# Reading a nanobody's interface with a DUF1827 protein

The surface covered by this nanobody runs along a helix of the target, into the loop that follows and onto a few residues beyond, mixing acidic side chains with hydrophobic ones. The target is a DUF1827 family protein from Lacticaseibacillus, and the sequence shown may be just one domain of it. All structures and binding outcomes here are computer predictions, not measurements.

Target sequence: MKLIKVAIPSYQTLKQVLPRVAKYLHETPNKLFNVYTLGSLDVFYIETYDHTDVLIRSRKRKVTNEEVSFVIDKLFADVPLDNLQIDHEFISKLTDKPSDKYRQIVLIRKN

Starting nanobody: QVQLQESGGGVVGPGGSLRLACAFSGRTDSILAMAWFRQTPGEERDFVAAIRKYSGKTSYGDFVEGRFTITRDNAKNTVNLQMNFLKPEDTADYYCAAVTIYSPRNRYQYWGQGTQVTVSS

Structure prediction before any mutation:
């Protein structure tokens, strides 16, 4: 498994790609925004004023447990596990309608 | 479901060594970290050591003071605790435990049944 950092997308691209997530994250206070790939997955690393979020987006399938564990170990290696929250159904909580754009978004939050 | 089985406990003299092993089976793909705890009668469980499944990053309880080493073998689904320079106060039941991606907040969800370590002259 290999996490590959890609060029940081523009705010215009982010709003077009993740409009409901961007609203939820209150993107204005973001300090750092990075994008990675993990195979066919996109991994968004978003550092805000008071927390850090990692979003694992899968368009066509569920994210595997191994992929979630790997992302945590790579992006939060120095963080005690009890400081992390994981929500495997993050996008489902933002809408009650099925999404044909995303199969799953996993949220990993460090406060 | 993750099942855990400890082995390697026993009786040793002060200054001796033991190697504990824990075998993991079932849905091991969800494991994020593996750990050892110990417990003496009438006391709460003490954290001994933990290791991250993929990065291999380790942490140790303060009382360990460099005497114990946790290692993992992901191909065999095992975690080991090498215990050196054992003292009578290390006498306890030792438990292996796992946290999964579904239980990261202060909750080791899966536990073995324990293996007794006795350090006596």
């Amino acid at each position: 498994m290999k996490l590959i950092k890609v060029a940081i997308p523009s705010y215009q691209t982010l709003k077009q790609v993740l409009p409901r997530v961007a609203k939820y994250l209150h993107e204005t206070p973001n300090k750092l925004f990075n994008v990675y790939t993990l195979g066919s997955l996109d991994v968004f690393y978003i550092e805000t004023y008071d927390h850090t979020d990692v979003l694992i987006r899968s368009r066509k399938r569920k994210v595997t447990n191994e992929e979630v564990s790997f992302v945590i170990d790579k992006l939060f290696a120095d963080v005690p596990l009890d400081n992390l929250q994981i929500d495997h159904e993050f996008i489902s909580k933002l809408t009650d309608k099925p999404s044909d754009k995303y199969r799953q978004i996993v949220l990993i939050r460090k406060n | 479901q993750v099942q855990l089985q400890e082995s390697g406990g026993g009786v040793v003299g002060p200054g001796g060594s033991l190697r504990l092993a824990c075998a993991f089976s079932g849905r091991t793909d969800s494991i994020l970290a593996m750990a050892w705890f110990r417990q003496t009668p009438g006391e709460e469980r003490d954290f001994v050591a933990a290791i991250r499944k993929y990065s291999g990053k380790t942490s140790y309880g303060d009382f360990v003071e460099g005497r114990f080493t946790i290692t993992r073998d992901n191909a065999k689904n095992t975690v080991n605790l090498q215990m050196n320079f054992l003292k009578p106060e290390d006498t306890a039941d030792y438990y292996c435990a796992a946290v999964t991606i579904y239980s990261p907040r202060n909750r080791y969800q899966y536990w073995g049944q324990g293996t007794q370590v006795t350090v006596s002259s």

Residues are numbered sequentially along each chain, not by an antibody scheme. At the start, the binder's CDR1 loop rests on the target helix through S30 and L32. In CDR2, R52, Y54 and S55 gather around target D73, while K57 pairs with target D78. In CDR3, I101 and Y102 lie against target N65 and H88.

Every substitution is in the binder, and each mutant is compared with its parent, the best design up to that point.

## 1. What does Y102F+N106F do in CDR3?

The pair is predicted to strengthen binding greatly, and this mutant becomes the parent. Without its hydroxyl, binder residue 102 gives up a hydrogen bond to target N65 but still lies against N65 and H88. Binder N106 had no lasting contact, whereas F106 settles onto target L81, L84, Q85 and I86. Covering that largely hydrophobic patch is a plausible source of the gain, though this mutant cannot separate the two substitutions.

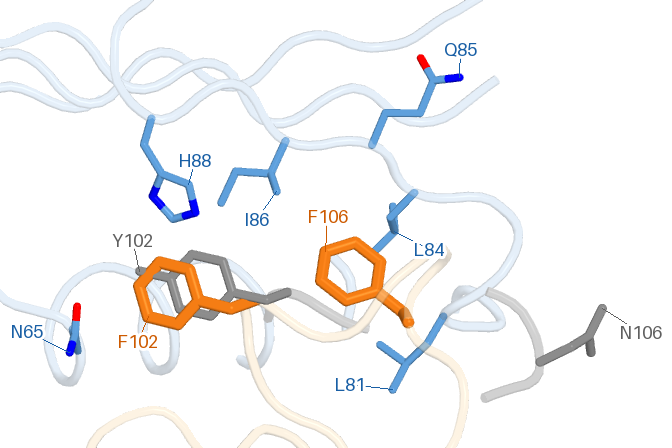
Y102F+N106F near target N65, L81, L84, Q85, I86 and H88, with the old binder overlaid on the new pose, old side chains in gray, new ones in orange and target residues in blue. Here and below, any dashes link polar atoms that lie close in one sampled model; the text goes by what most predictions agree on, which may be fewer bonds.

## 2. How does R52V fare in CDR2?

Predicted affinity is far lower, so the parent stays. Binder R52 forms a salt bridge with target D73, lies against L81 and hydrogen-bonds to the target backbone at F76 and V79. Valine has neither the reach nor the charge for those polar interactions, and the mutant cannot be placed on the target with confidence.

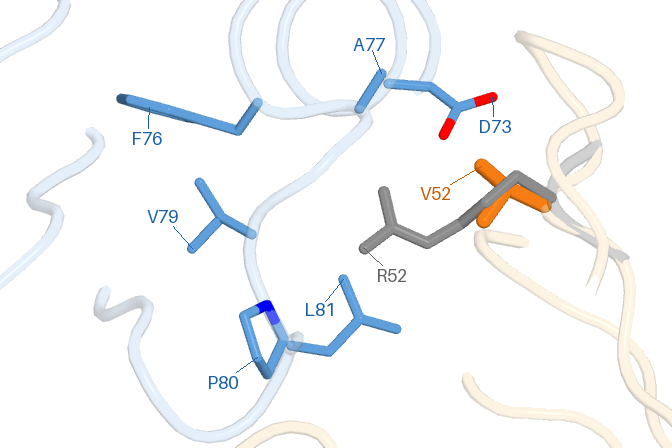
R52V laid onto the parent's pose, near target D73, F76, V79 and L81.

## 3. What happens when F106Y adds a hydroxyl?

The substitution is predicted to weaken binding and is dropped. Tyrosine touches the same target residues as phenylalanine, L81, L84, Q85 and I86, so the contacts do not explain the difference. A polar hydroxyl may be costly to bury on this patch.

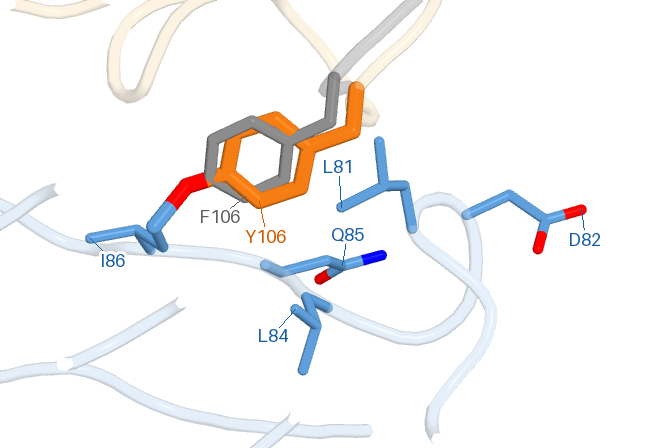
F106Y beside target L81, L84, Q85 and I86.

## 4. What is the effect of L32P in CDR1?

It is predicted to be very damaging, and leucine stays. Binder L32 spans target S69, I72 and L81, but proline reaches only L81. Binder I101 also loses target S69, and new contacts from binder R52 and Y54 do not compensate. Proline probably covers the helix less well, and it may also distort the loop.

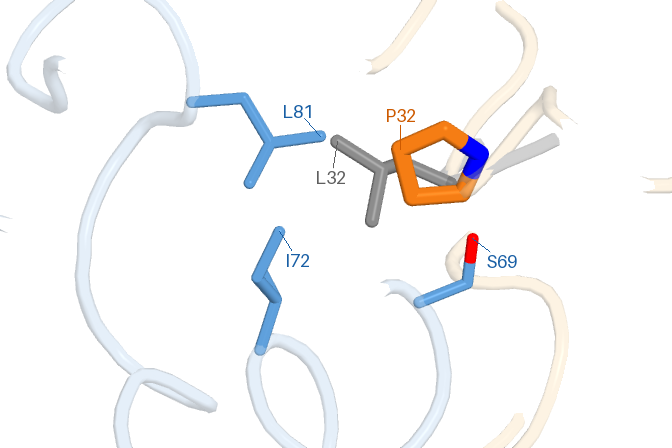
L32P with target S69, I72 and L81.

## 5. How does the binder respond to R52K+Y54R?

Predicted affinity is about the same, and the parent is kept. Binder K52 still touches target L81, but it lacks the salt bridge to D73 and hydrogen-bonds to the backbone of A77 instead of F76 and V79. Binder R54 trades tyrosine's contact with target S69 for salt bridges to E66 and D73, while smaller contacts come and go elsewhere. The new arginine may take over the charge pairing that position 52 gives up.

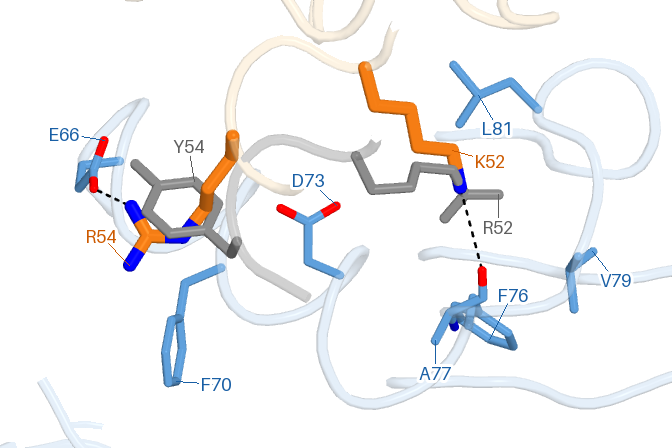
R52K+Y54R among target E66, F70, D73, F76, A77, V79 and L81.

## 6. What follows from S55K+F102L?

Together they are predicted to weaken binding, so neither is carried forward. Binder S55 hydrogen-bonds to target D73, whereas lysine only rests against it, forming no salt bridge despite its charge. Binder L102 merely grazes target N65 and H88, where the aromatic ring made firm contact. Either loss could be responsible.

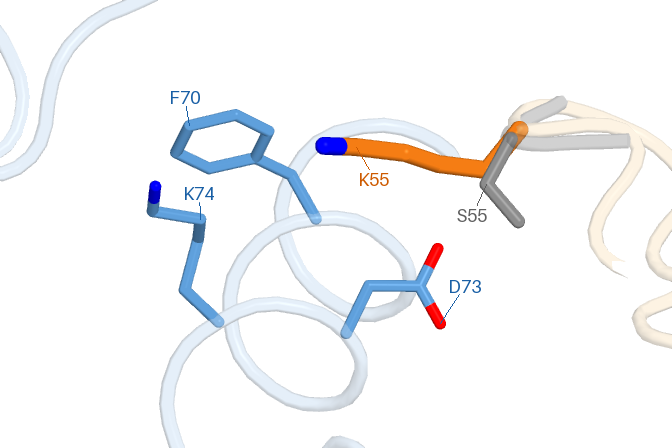
S55K near target F70, D73 and K74, with the old binder overlaid on the new pose.

## 7. Where does R52I leave the design?

Predicted affinity falls sharply, and arginine is retained. As with valine, no reliable bound arrangement emerges. Isoleucine offers more hydrophobic surface, but it cannot pair with target D73 or donate side-chain hydrogen bonds to the target loop. Arginine's contribution therefore seems to go beyond its contact with target L81.

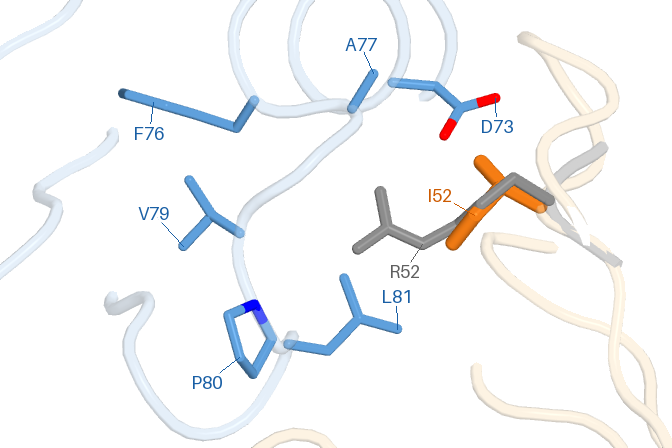
R52I laid onto the parent's pose, near target D73, F76, V79 and L81.

## 8. What does A33S do in CDR1?

This substitution is predicted to be advantageous, and the mutant becomes the parent. Alanine and serine both only brush target L81, so direct contacts do not account for the gain. Binder D29 does come to rest against target E66, which may reflect a small shift of the loop.

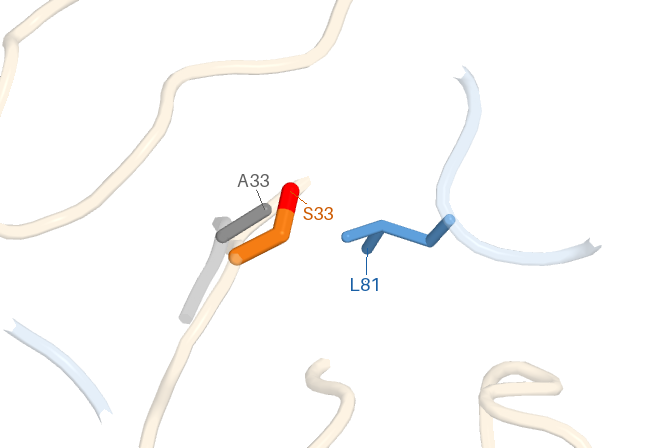
A33S next to target L81.

## 9. How does I101M+R105L fare?

The combination is predicted to weaken binding severely and is discarded. Binder I101 touches target N65, V68, S69 and H88, and methionine keeps all but S69. Position 105 scarcely meets the target as either arginine or leucine. Binder D29 and S30 also lose their packing at the start of the target helix, despite new hydrogen bonds from CDR2. The fit there may be disturbed, but neither substitution can be singled out.

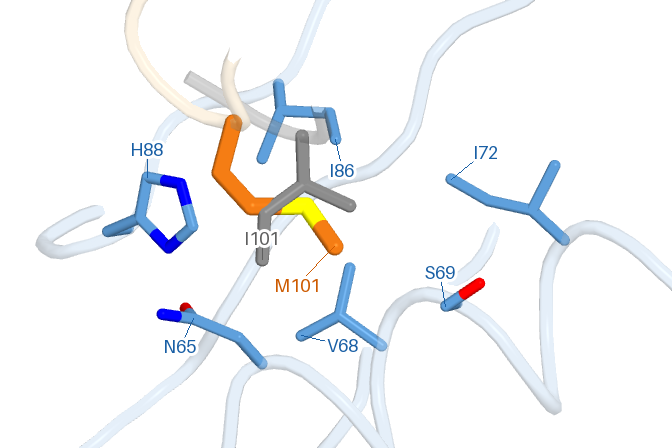
I101M near target N65, V68, S69 and H88.

## 10. What happens when Y54F removes a hydroxyl?

The change is predicted to be tolerated, with no clear gain, so the parent keeps tyrosine. Phenylalanine preserves the packing on target S69, F70 and D73 and adds contacts with M1 and E66. The hydrogen bond to target D73 survives because it comes from the binder's backbone. The hydroxyl appears dispensable.

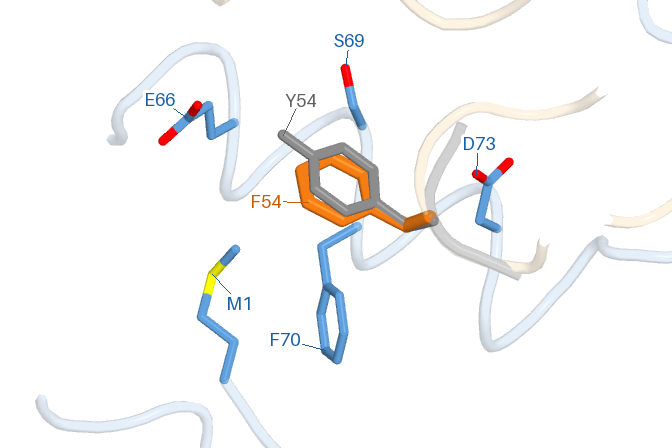
Y54F against target M1, E66, S69, F70 and D73.

## 11. What is the effect of F106E?

Predicted affinity is much lower, and phenylalanine stays. Glutamate makes no persistent contact with the target, giving up the ring's hold on L81, L84, Q85 and I86. A carboxylate is a poor match for a hydrophobic patch with acidic target D82 nearby. As a lone substitution, this supports the idea that binder F106 carries an important part of the interface.

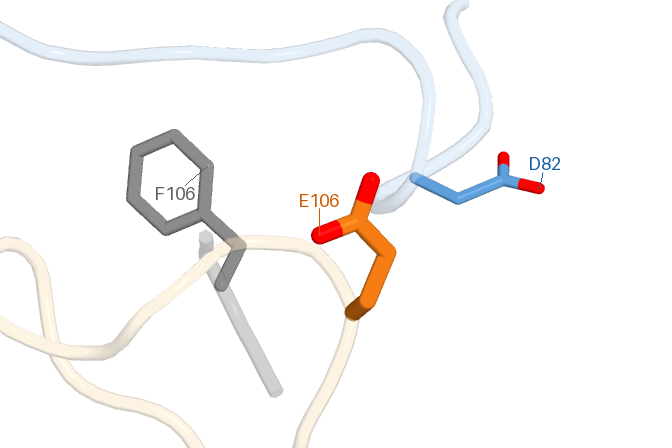
F106E near target D82, with the old binder overlaid on the new pose.

## 12. What changes with S33L?

Predicted affinity is essentially unchanged, so serine remains. Leucine makes real contact with target L81, which serine hardly reaches, but binder F106 loses touch with target Q85. The two effects may cancel, a reminder that an added hydrophobic contact need not improve the whole interface.

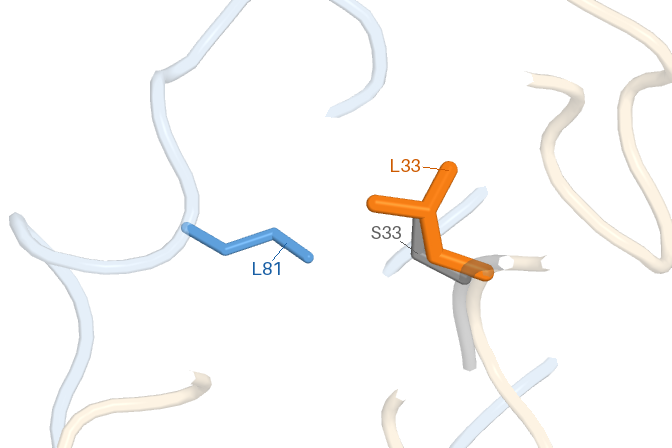
S33L next to target L81.

## 13. How does the binder respond to R52E?

Reversing the charge is predicted to be highly damaging, and the parent stands. The mutant has no dependable position on the target. Glutamate would face target D73 and the loop's backbone oxygens with a negative charge and no hydrogen to donate. Valine, isoleucine and glutamate all lack the long, positive side chain that arginine shares with lysine.

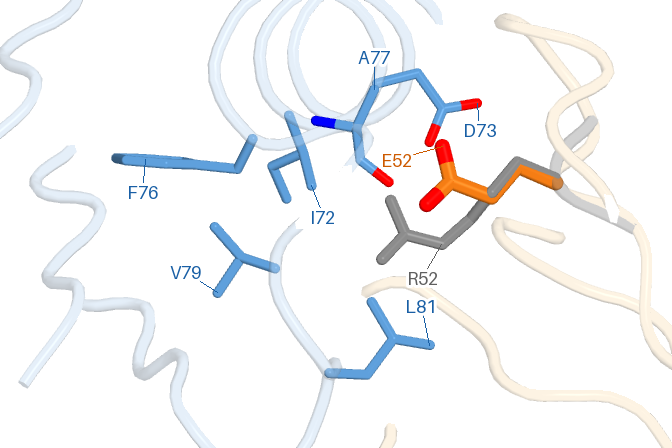
R52E laid onto the parent's pose, near target D73, F76, V79 and L81.

## 14. What does Y54D do in CDR2?

It is predicted to weaken binding and is set aside. Aspartate still touches target F70 and D73, and it gains hydrogen bonds to target S69 and the backbone of F70. However, it also puts a negative charge close to target D73. Repulsion and reduced bulk probably outweigh the new bonds, since phenylalanine is tolerated here, as is arginine alongside R52K.

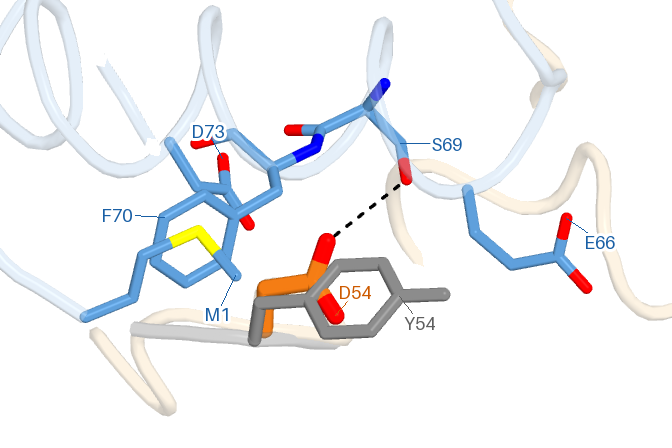
Y54D among target M1, E66, S69, F70 and D73.

## 15. What follows from D29L+S33K?

Predicted affinity drops steeply, and neither substitution is kept. Binder D29 hydrogen-bonds to target N65, whereas leucine leaves N65 and contacts only E66, partly through the backbone. Binder K33 lies against target L81, bringing a charge close to a hydrophobic side chain. Binder R52, I101 and F106 lose their links to target V79, H88 and Q85, respectively. The disturbance is widespread and could stem from either change.

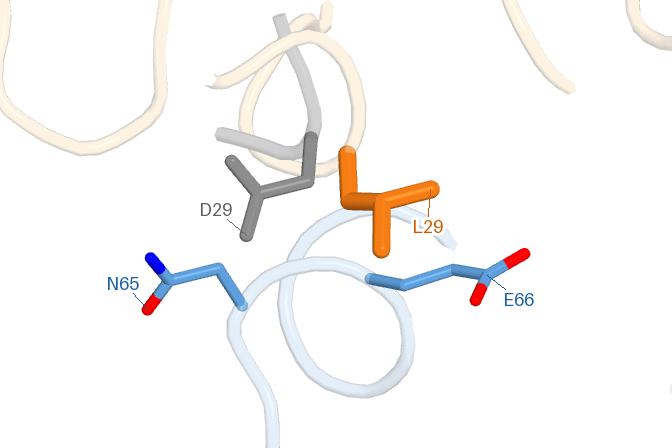
D29L beside target N65 and E66.

## 16. How does I101L+F106N fare?

This pair is predicted to weaken binding greatly, so the parent is unchanged. Binder L101 keeps target N65 and V68 but loses S69, and it meets H88 through a backbone hydrogen bond instead of packing. Binder N106 hydrogen-bonds to the target backbone at L81 and L84 but packs only against L81. Binder D29 and S30 lose packing on the helix too. Uncovering the hydrophobic patch probably contributes, though the effects are not separated.

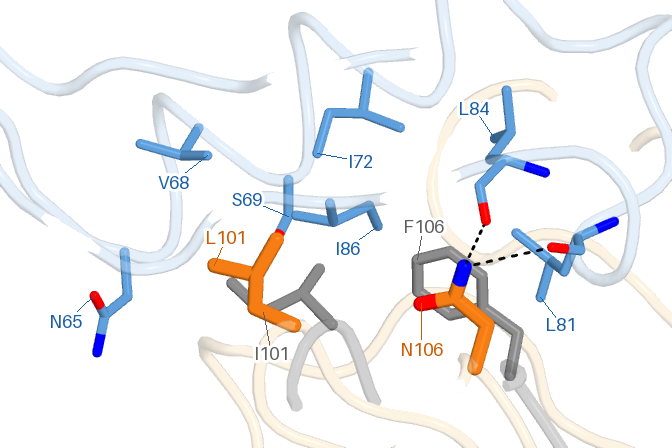
I101L+F106N near target N65, V68, S69, L81, L84 and I86.

## 17. What is the effect of V99W+F106G?

Predicted affinity is lower, and the mutant is dropped. Binder V99 hardly reaches target L81, while tryptophan lies against both L81 and D82. Glycine at binder position 106 has no side chain to cover target L84, Q85 and I86, and it only skims D82. Tryptophan may make up some of the loss, but it is never tested alone.

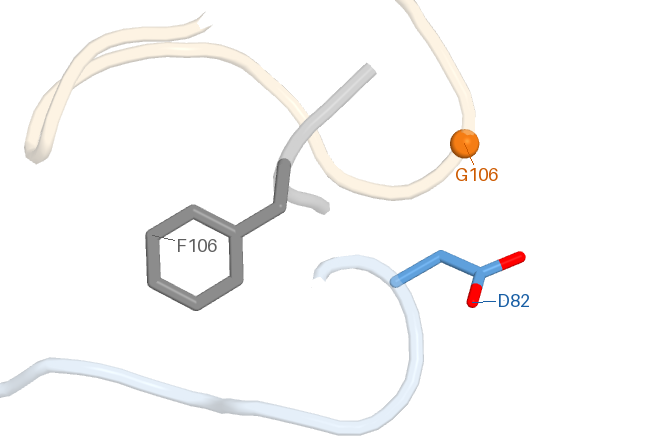
F106G near target D82, with the old binder overlaid on the new pose.

## 18. What happens when I101V removes a methyl group?

The substitution is predicted to weaken binding, and isoleucine stays. Valine holds on to target N65, V68 and H88 and adds a backbone hydrogen bond to H88, but it no longer reaches S69. Elsewhere, binder D29 and Y54 lose packing on target N65 and F70, while CDR3 gains contacts with target I72 and I86. Every replacement tried at position 101 loses target S69, suggesting that isoleucine's shape suits this spot.

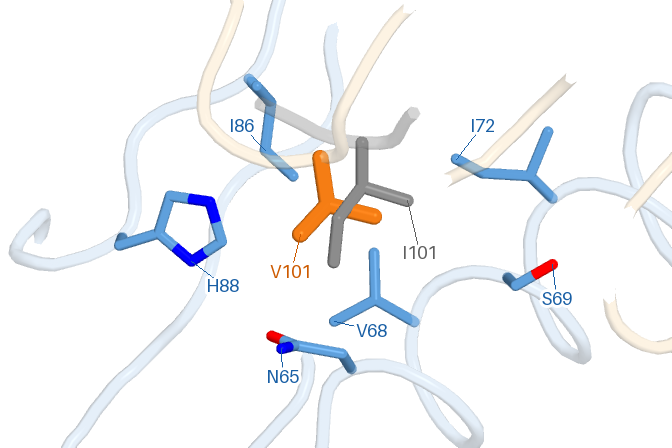
I101V near target N65, V68, S69 and H88.

## The resulting design and what the target favors

The best design overall is mutant 8, which carries A33S+Y102F+N106F. Its predicted affinity is far higher than that of the starting nanobody, although the modelled interface is only moderately certain.

Final nanobody: QVQLQESGGGVVGPGGSLRLACAFSGRTDSILSMAWFRQTPGEERDFVAAIRKYSGKTSYGDFVEGRFTITRDNAKNTVNLQMNFLKPEDTADYYCAAVTIFSPRFRYQYWGQGTQVTVSS

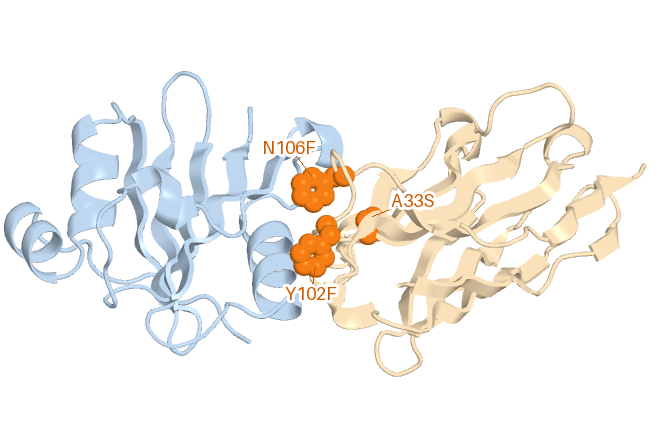
The whole final complex, with the target in pale blue, the binder in pale orange and the side chains that differ from the start as orange spheres.

The predictions favor a positively charged anchor supported by hydrophobic packing. The anchor is binder R52, which pairs with target D73 and hydrogen-bonds to the following loop. Lysine is tolerated there when accompanied by Y54R, its only test. Binder position 54 accepts either tyrosine or phenylalanine against the helix.

For packing, the predictions favor phenylalanine at binder position 106 over target L81, L84 and I86, leucine at 32 across target S69, I72 and L81, and isoleucine at 101 between the helix and target H88. At binder position 33, serine is preferred to alanine, and leucine does about as well as serine. Binder D29, S55 and F102 are reasonable to keep, though they are only ever replaced alongside other changes.

The predictions argue against branched hydrophobic residues at binder position 52, acidic residues at 52, 54 or 106, an added hydroxyl at 106, proline at 32 and a shorter side chain at 101.